Antibody Fv substitutions against a heavy-metal-associated domain protein

The target is a heavy-metal-associated domain-containing protein from Streptomycetaceae. The site runs along a positively charged helix face, through an acidic loop and onto the adjoining strand.

Target sequence: MSCCSTDGNCSTATATPTGDDGTTSVYTVSGMTCGHCKATLTREIGALDGVLAVDVDLDSGRVAVTTAGEADDALIAKTVDEAGYELTGRTA

Starting Fv: VH: EVQLVESGGVLVKPGGSLKLSCAASGFTFSEYPMSWVRQTPEKRLEWVATISQSGSNIYYTDDVKGRFTVSRDNARNNLFLQMSHLRSEDTGIYYCSRNLTYLTFEFWGRGTTLTVSS VL: DIQMTQSPTSLSVSVGETVTITCRISENVNDRVAWYQQKEGKSPQLLVYAADLLEDGVPSRFSGSGSGTQYSLKINSLQSEDFGNYYCQHDYGGTATFGGGTKVEIK

Backbone model:
């Protein structure tokens, strides 16, 4: 099996602005071939501090990540790598 | 085995204050975002608050802003909800949740019941 | 605000029947939908997240589907332990909103 495995009011106390829109960054990820990949990436990326949403599109090989502030591209890349995939770029 | 045990729910008069606790065990507490979710007497589920792994990001539903404060003690594996200016519509069962993502409630405790009544 | 309507409000069904519960949402929520089961006297349990991903340990007779503004939970060949309340939930817009629930009970 070559795949592994998968994606919104706030009052802030001190550290984070009160906005709830988030910023969405779109990455290209190689090695995603099935729904197990969607579940793995959704869980692993979604567990990162400050990540509000993850949307994995297996057909295009893209992963959209919505974050409270600016995305930490290096941390996301490391998380994808540790899950067994490769972040190959960022398209937005 | 993931275990979440809420406590502190009692009968309180409107305008009162109360602190709920959730004791967590069976997992590395600091690695997961945590939430409070409540269930009304009519069985409706309502998200109350979410706190990130480190406590640096905190989110509340609009109805509780300015009245409730969520916090966590990662050294002692506890989640808290400090409530003030309680209203009758705050009545319900309060569940502690270990989250899959910041608003996906993967594991739920057994709940503690708060009644706000004259 | 994003409105969420869950239907039906209740179902009377027999063991072995197939059940479909629907959640309609006033805006496209980009598959940010979860489904929960709550058995009588128990806490809710996650069944499905991200519209169609099955939580670990949930029987394969449960499945989620849908996109955009309409999502469904399907229970194939309902078992006696499946009676209870079911809730959809979205987290689009940075808040969590639950549907009103569906009570599934013995016919």
């Amino acid at each position: 099996m070559s795949c592994c495995s998968t994606d919104g009011n706030c009052s802030t106390a001190t550290a984070t602005p009160t906005g709830d829109d988030g910023t969405t960054s779109v990455y290209t990820v190689s090695g995603m071939t099935c729904g197990h990949c969607k579940a793995t990436l959704t869980r692993e990326i979604g567990a990162l501090d400050g990540v509000l949403a993850v949307d994995v599109d297996l057909d295009s090989g893209r992963v959209a990540v919505t974050t409270a502030g600016e995305a930490d591209d290096a941390l996301i890349a490391k998380t994808v790598d540790e899950a067994g995939y490769e972040l190959t770029g960022r398209t937005a | 085995e993931v275990q979440l045990v809420e406590s502190g729910g009692v009968l309180v008069k409107p305008g009162g204050s109360l602190k709920l606790s959730c004791a967590a065990s069976g997992f590395t507490f600091s690695e997961y975002p945590m939430s409070w979710v409540r269930q009304t007497p009519e069985k409706r589920l309502e998200w109350v608050a979410t706190i990130s792994q480190s406590g640096s990001n905190i989110y509340y539903t609009d109805d509780v802003k300015g009245r409730f404060t969520v916090s966590r003690d990662n050294a002692r594996n506890n989640l808290f909800l400090q409530m003030s200016h309680l209203r009758s519509e705050d009545t319900g069962i309060y569940y502690c949740s270990r989250n899959l993502t910041y608003l996906t409630f993967e594991f739920w405790g057994r709940g503690t019941t708060l009644t706000v009544s004259s | 605000d994003i409105q969420m309507t869950q239907s039906p409000t209740s179902l009377s069904v027999s063991v072995g029947e197939t059940v479909t519960i629907t959640c309609r949402i006033s805006e496209n929520v980009n598959d940010r939908v979860a489904w929960y089961q709550q058995k009588e006297g128990k806490s809710p349990q996650l069944l499905v997240y991200a519209a169609d991903l099955l939580e670990d340990g949930v029987p394969s007779r449960f499945s989620g589907s849908g996109s955009g503004t309409q999502y469904s939970l399907k229970i194939n060949s309902l078992q006696s332990e499946d009676f209870g309340n079911y809730y959809c939930q979205h987290d689009y817009g940075g808040t969590a909103t639950f549907g009103g629930g569906t009570k599934v009970e013995i016919k």

HC and LC mark the antibody's heavy and light chains, each numbered sequentially rather than by an antibody scheme. All structures, and all judgments of whether a change strengthens, weakens or preserves binding, are computed rather than measured.

Trial 1 makes LC Asp52→Trp and LC Asp91→Tyr. Asp52 forms a salt bridge with target Lys38, while Asp91 has no stable contact. Against the target, the variant is predicted to perform far worse than the running best, here the starting design. It has no reliable pose; replacing a charge partner with a bulky ring is a plausible cause.

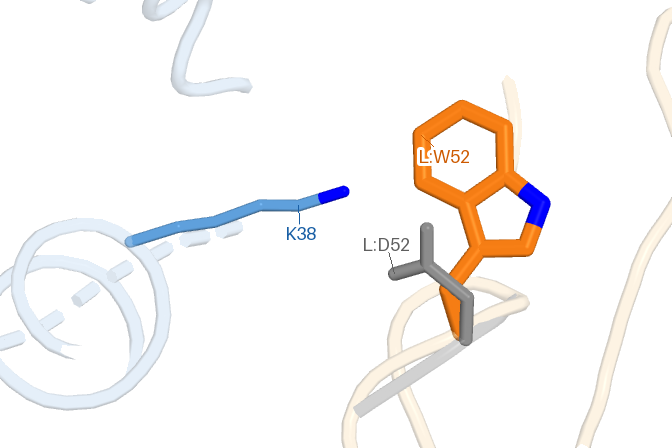
LC Asp52→Trp is overlaid on the earlier pose, with the old side chain gray, the new one orange and target Lys38 blue. The close-ups each come from a single predicted structure, whose polar contacts are dashed; the description keeps to bonds found in a majority of the models.

Trial 2 makes LC Tyr49→Phe and LC Ala50→Glu. Tyr49, a framework residue, lies against target Thr42 and Arg43 and hydrogen-bonds to the latter; Ala50 grazes target Lys38. Modeling suggests that the pair greatly loosens binding. The variant cannot be placed with confidence, and either the missing hydroxyl or the larger, charged glutamate could be responsible.

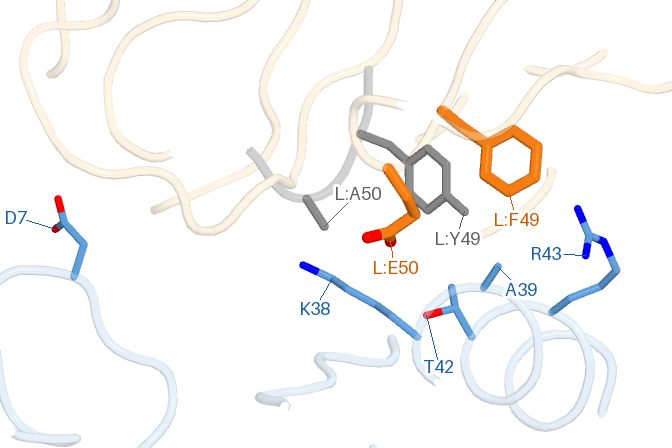
LC Tyr49→Phe and Ala50→Glu are shown with target Lys38, Thr42 and Arg43.

Trial 3 makes HC Glu106→Asp and LC Tyr92→Glu. Glu106 forms a salt bridge with target Arg43, and Tyr92 has no lasting contact. The substitutions seem to hurt predicted binding badly. No dependable pose emerges. Aspartate may be too short to reach the arginine, though the added LC charge could also matter.

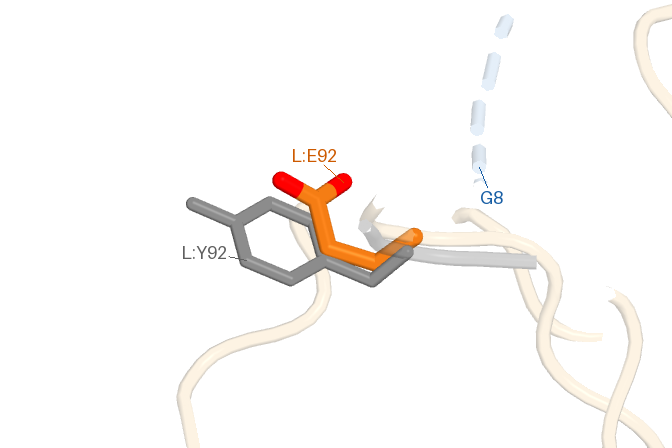
LC Tyr92→Glu is overlaid on the earlier pose with target Gly8.

Trial 4 makes HC Tyr32→His and HC Asn57→Thr. Tyr32 has no stable contact, while Asn57 in CDR-H2 hydrogen-bonds to target Asp49. Of the running best and the variant, the better predicted binder is the variant, by far, and both substitutions carry forward. His32 also lacks a stable contact, but Thr57 rests against target Ala68. The pose shifts, and HC Gln53 and Ser54 gain backbone hydrogen bonds to target Asp49. Better seating of CDR-H2 probably explains the gain, although neither substitution is tested alone.

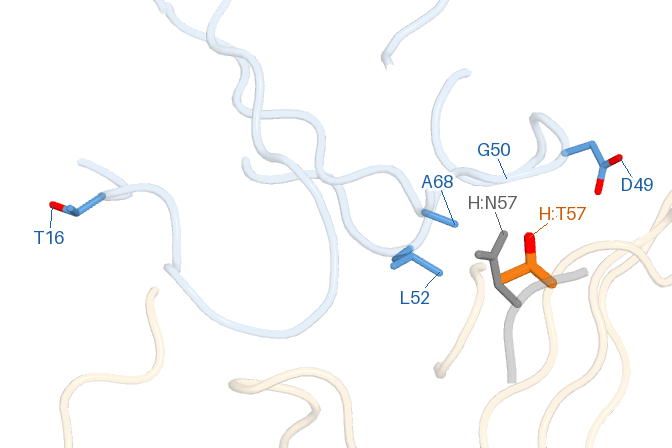
HC Asn57→Thr is shown with target Asp49, Leu52 and Ala68.

Trial 5 makes HC Tyr102→Phe and LC Asp91→His. Tyr102 in CDR-H3 sits against target Leu52; Asp91 in CDR-L3 has no regular partner on the target. The variant is predicted to perform better than the running best and replaces it. In a shifted pose, Phe102 keeps the leucine contact, while His91 and LC Arg32 both settle against target Ala53. Fuller coverage of this nonpolar patch is the likely benefit, and either substitution may contribute.

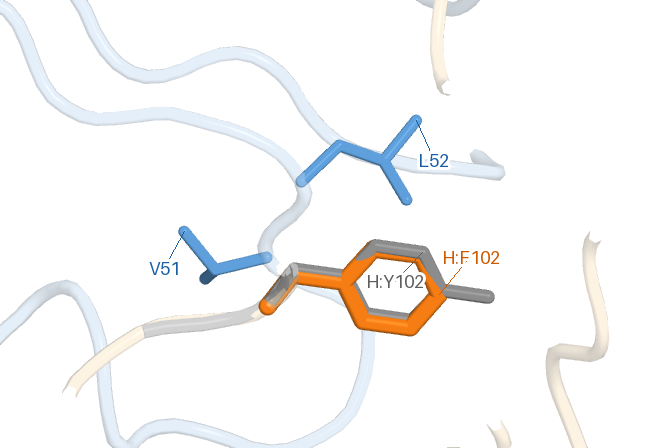
HC Tyr102→Phe is shown with target Val51 and Leu52.

Trial 6 makes HC Ser54→Asn and LC Leu53→Glu. Ser54 hydrogen-bonds to target Asp49 through backbone and side chain, and Leu53 in CDR-L2 lies against target Lys38 and Ala39. The modeled complex suggests that the pair loosens binding. Both new residues keep those contacts, but the pose moves and HC Gln53 loses its backbone bond to target Asp49. The larger asparagine may unsettle the loop, or glutamate may suit the helix less well than leucine.

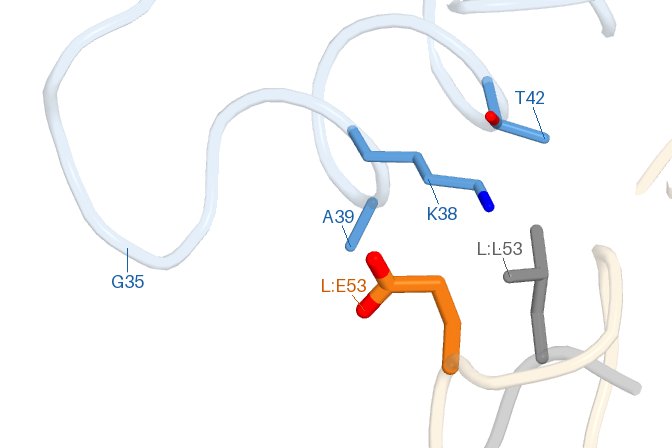
LC Leu53→Glu is shown with target Lys38 and Ala39.

Trial 7 makes HC Glu106→Met and LC Asp31→Arg. Glu106 pairs with target Arg43, and Asp31 just reaches target Lys38. These changes seem to hurt predicted binding severely. Met106 only brushes the arginine, Arg31 puts positive charge beside the lysine, and the shifted pose costs LC Ala50 its backbone hydrogen bond to that lysine. Lost attraction and added repulsion probably combine.

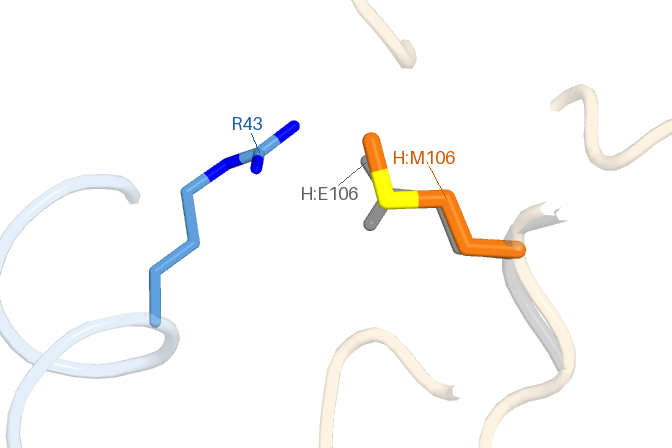
HC Glu106→Met is shown with target Arg43, the old binder overlaid on the new pose.

Trial 8 makes HC Tyr59→Leu and HC Leu100→Arg. Tyr59 contacts target Asp21 and Leu52, while Leu100 lies along target Arg43. Of the two designs, the running best is the far better predicted binder. The variant has no trustworthy pose. Repulsion between arginines is a reasonable suspect, as is loss of the broad aromatic surface.

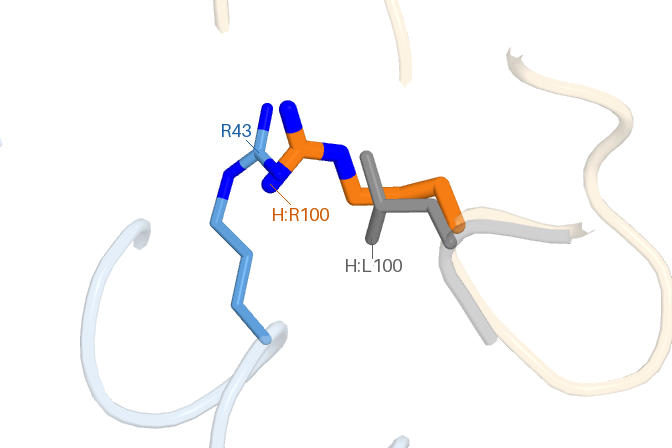
HC Leu100→Arg is overlaid on the earlier pose with target Arg43.

Trial 9 makes LC Leu53→Tyr and LC Glu55→Asp. Leu53 touches target Lys38 and Ala39, and Glu55 forms a salt bridge with target Arg43. The variant is expected to perform far worse than the running best. Tyr53 keeps the old contacts and hydrogen-bonds to the backbone of target Gly35, and LC Asp31 gains a bridge to target Lys38. In the shifted pose, however, neither Asp55 nor HC Glu106 bridges to target Arg43, LC Tyr49 leaves target Thr42, and HC Gln53 loses its backbone bond to target Asp49. These losses apparently outweigh the gains.

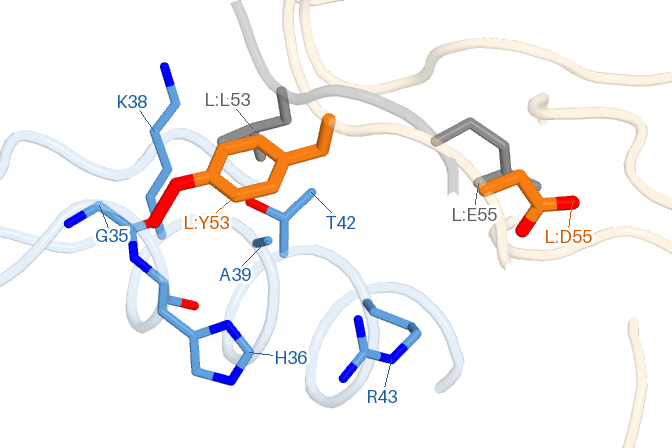
LC Leu53→Tyr and Glu55→Asp are shown with target Gly35, Lys38, Ala39 and Arg43.

Trial 10 makes LC Gly93→Leu and LC Gly94→Arg in CDR-L3. Gly93 skims target Gly19, Asp20 and Asp21; Gly94 has no stable contact. The modeled complex suggests looser binding than for the running best. Leu93 meets target Asp21, and Arg94 lies against target Asp20 and hydrogen-bonds to its backbone, but HC Thr57 comes off target Ala68. The added bulk may push the Fv into a less favorable position.

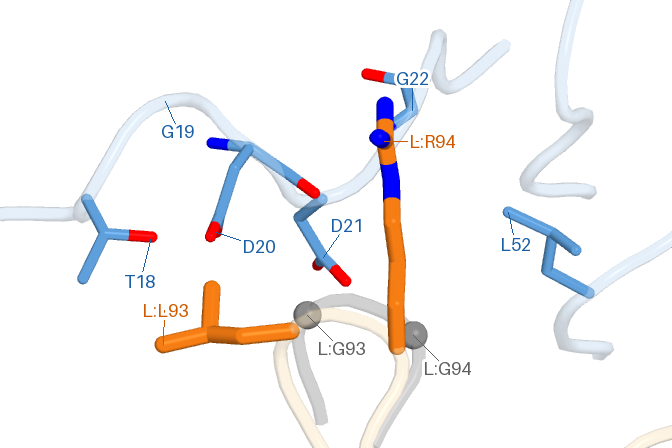
LC Gly93→Leu and Gly94→Arg are shown with target Gly19, Asp20 and Asp21.

Trial 11 makes LC Tyr49→Pro and LC Leu53→Val. Tyr49 touches target Thr42 and hydrogen-bonds to target Arg43, while Leu53 covers target Lys38 and Ala39. The pair seems to do great harm to predicted binding. With no reliable pose the cause is uncertain, but both replacements offer the helix less surface, and proline may distort the antibody backbone.

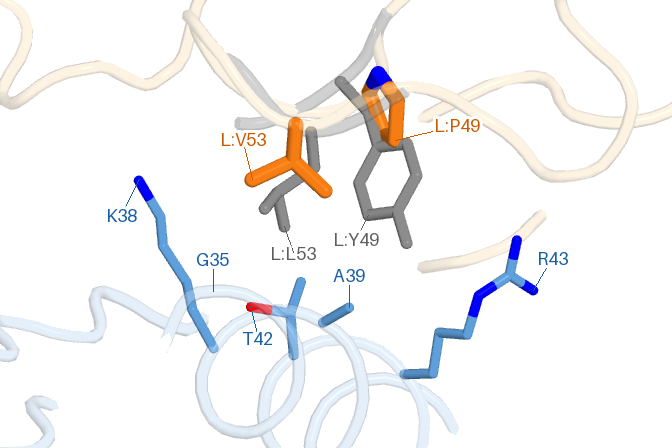
LC Tyr49→Pro and Leu53→Val are overlaid on the earlier pose with target Lys38, Ala39, Thr42 and Arg43.

Trial 12 makes HC Phe102→Tyr and LC His91→Asn. Phe102 rests on target Leu52, and His91 on target Ala53. Between the running best and the variant, the running best is predicted to bind far better. Tyr102 retains its contact, but Asn91 holds none, LC Arg32 leaves target Ala53, and HC Thr101 leaves target Gly46. This hints that histidine supports the local packing, though the restored hydroxyl cannot be ruled out as a cause.

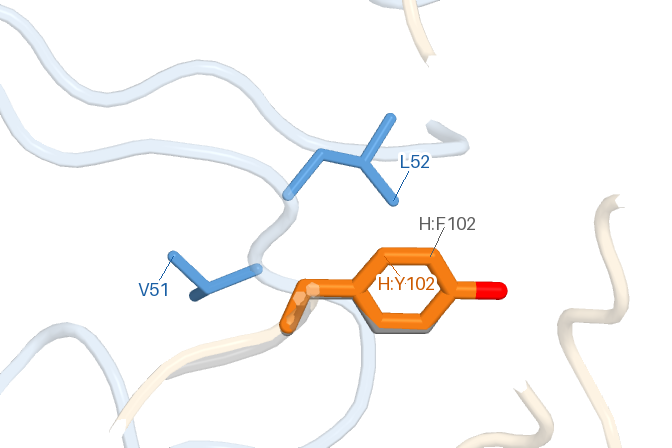
HC Phe102→Tyr is shown with target Val51 and Leu52.

Trial 13 makes HC Thr101→Val and LC Tyr49→Asn. Thr101 sits against target Gly46, and Tyr49 engages target Thr42 and Arg43. Against the target, the variant is computed to perform far worse than the running best. The pose shifts, with Val101 still on the glycine, while Asn49 only grazes the threonine and makes no bond to the arginine. Losing tyrosine's reach looks the likelier cause.

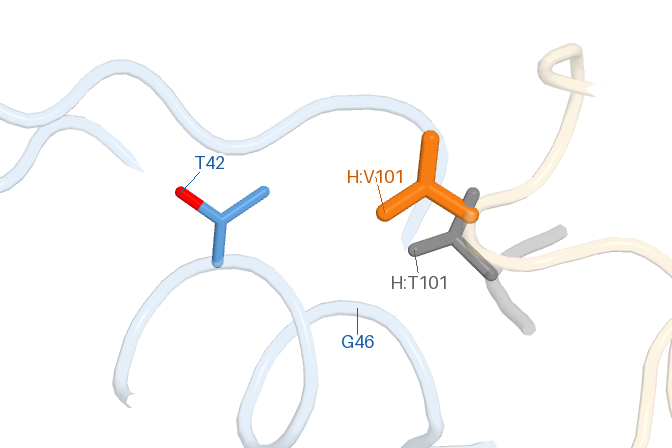
HC Thr101→Val is shown with target Thr42 and Gly46.

Trial 14 makes LC Asp52→Ser and LC Leu53→His. Asp52 bridges to target Lys38, and Leu53 contacts that lysine and target Ala39. The modeled complex suggests that binding loosens greatly. Ser52 has no stable contact, and His53 keeps only the alanine. As the pose moves, LC Tyr49 leaves target Thr42, and LC Ala50 and HC Gln53 lose their backbone bonds to target Lys38 and Asp49, respectively. LC Asp31 picks up a salt bridge to the lysine, but that appears insufficient to replace the CDR-L2 contacts.

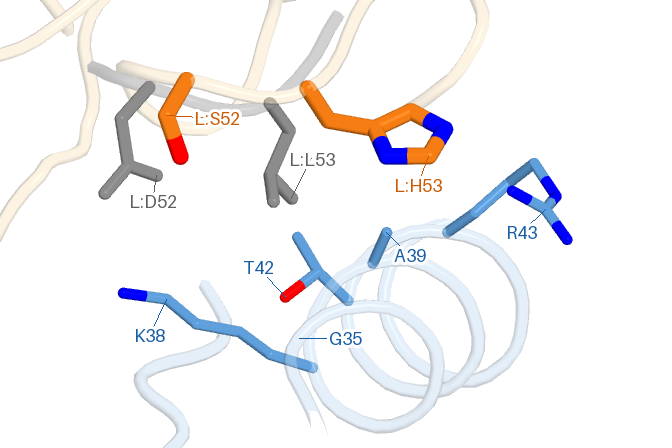
LC Asp52→Ser and Leu53→His are shown with target Lys38 and Ala39.

Trial 15 makes LC Tyr49→Phe and LC Gly94→Asp. Tyr49 lies on target Thr42 and hydrogen-bonds to target Arg43; Gly94 has no lasting contact. The pair seems to hurt predicted binding. Phe49 touches both helix residues but cannot form the hydrogen bond, and Asp94 lands near the like charge of target Asp21. Either effect could account for the decline.

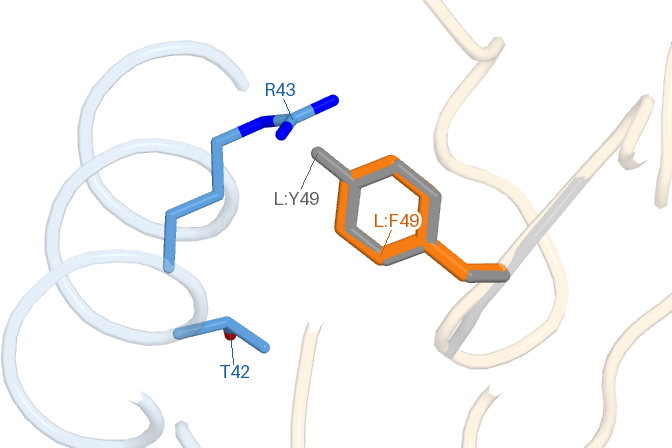
LC Tyr49→Phe is shown with target Thr42 and Arg43, the old binder overlaid on the new pose.

The overall best is the trial 5 design, carrying HC Tyr32→His, HC Asn57→Thr, HC Tyr102→Phe and LC Asp91→His. Its interface is modeled confidently, and it is predicted to bind far better than the start.

Final Fv: VH: EVQLVESGGVLVKPGGSLKLSCAASGFTFSEHPMSWVRQTPEKRLEWVATISQSGSTIYYTDDVKGRFTVSRDNARNNLFLQMSHLRSEDTGIYYCSRNLTFLTFEFWGRGTTLTVSS VL: DIQMTQSPTSLSVSVGETVTITCRISENVNDRVAWYQQKEGKSPQLLVYAADLLEDGVPSRFSGSGSGTQYSLKINSLQSEDFGNYYCQHHYGGTATFGGGTKVEIK

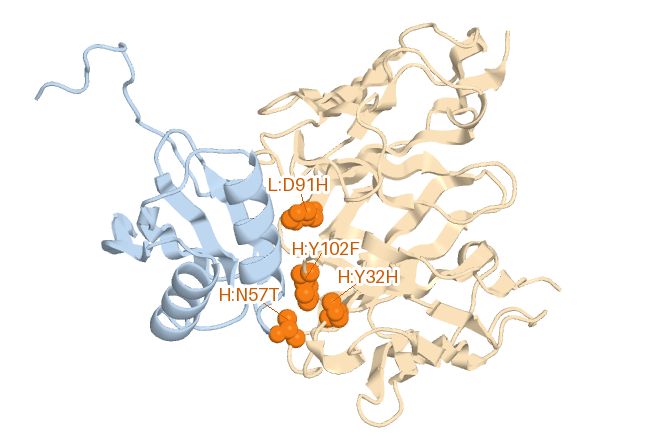
The final complex is shown with the target pale blue, the binder pale orange and side chains that differ from the start as orange spheres.

Because the substitutions come in pairs, preferences at single positions are inferences. At the target helix, the predictions favor acids with enough reach: HC Glu106 and LC Glu55 for target Arg43, and LC Asp52 for target Lys38. Around these they favor leucines at HC 100 and LC 53, and both the ring and hydroxyl of LC Tyr49. At target Asp49 they favor hydrogen bonds from HC Ser52, Gln53 and Ser54, with a compact HC Thr57 against target Ala68. At target Leu52 and Ala53 they favor rings: HC Tyr59, HC Phe102 and LC His91.

The predictions disfavor shortening or removing those acids, placing like charges near target Lys38, Arg43 or Asp21, and enlarging the CDR-L3 glycines. Extra local contacts are best avoided when they pull the Fv off its existing partners elsewhere.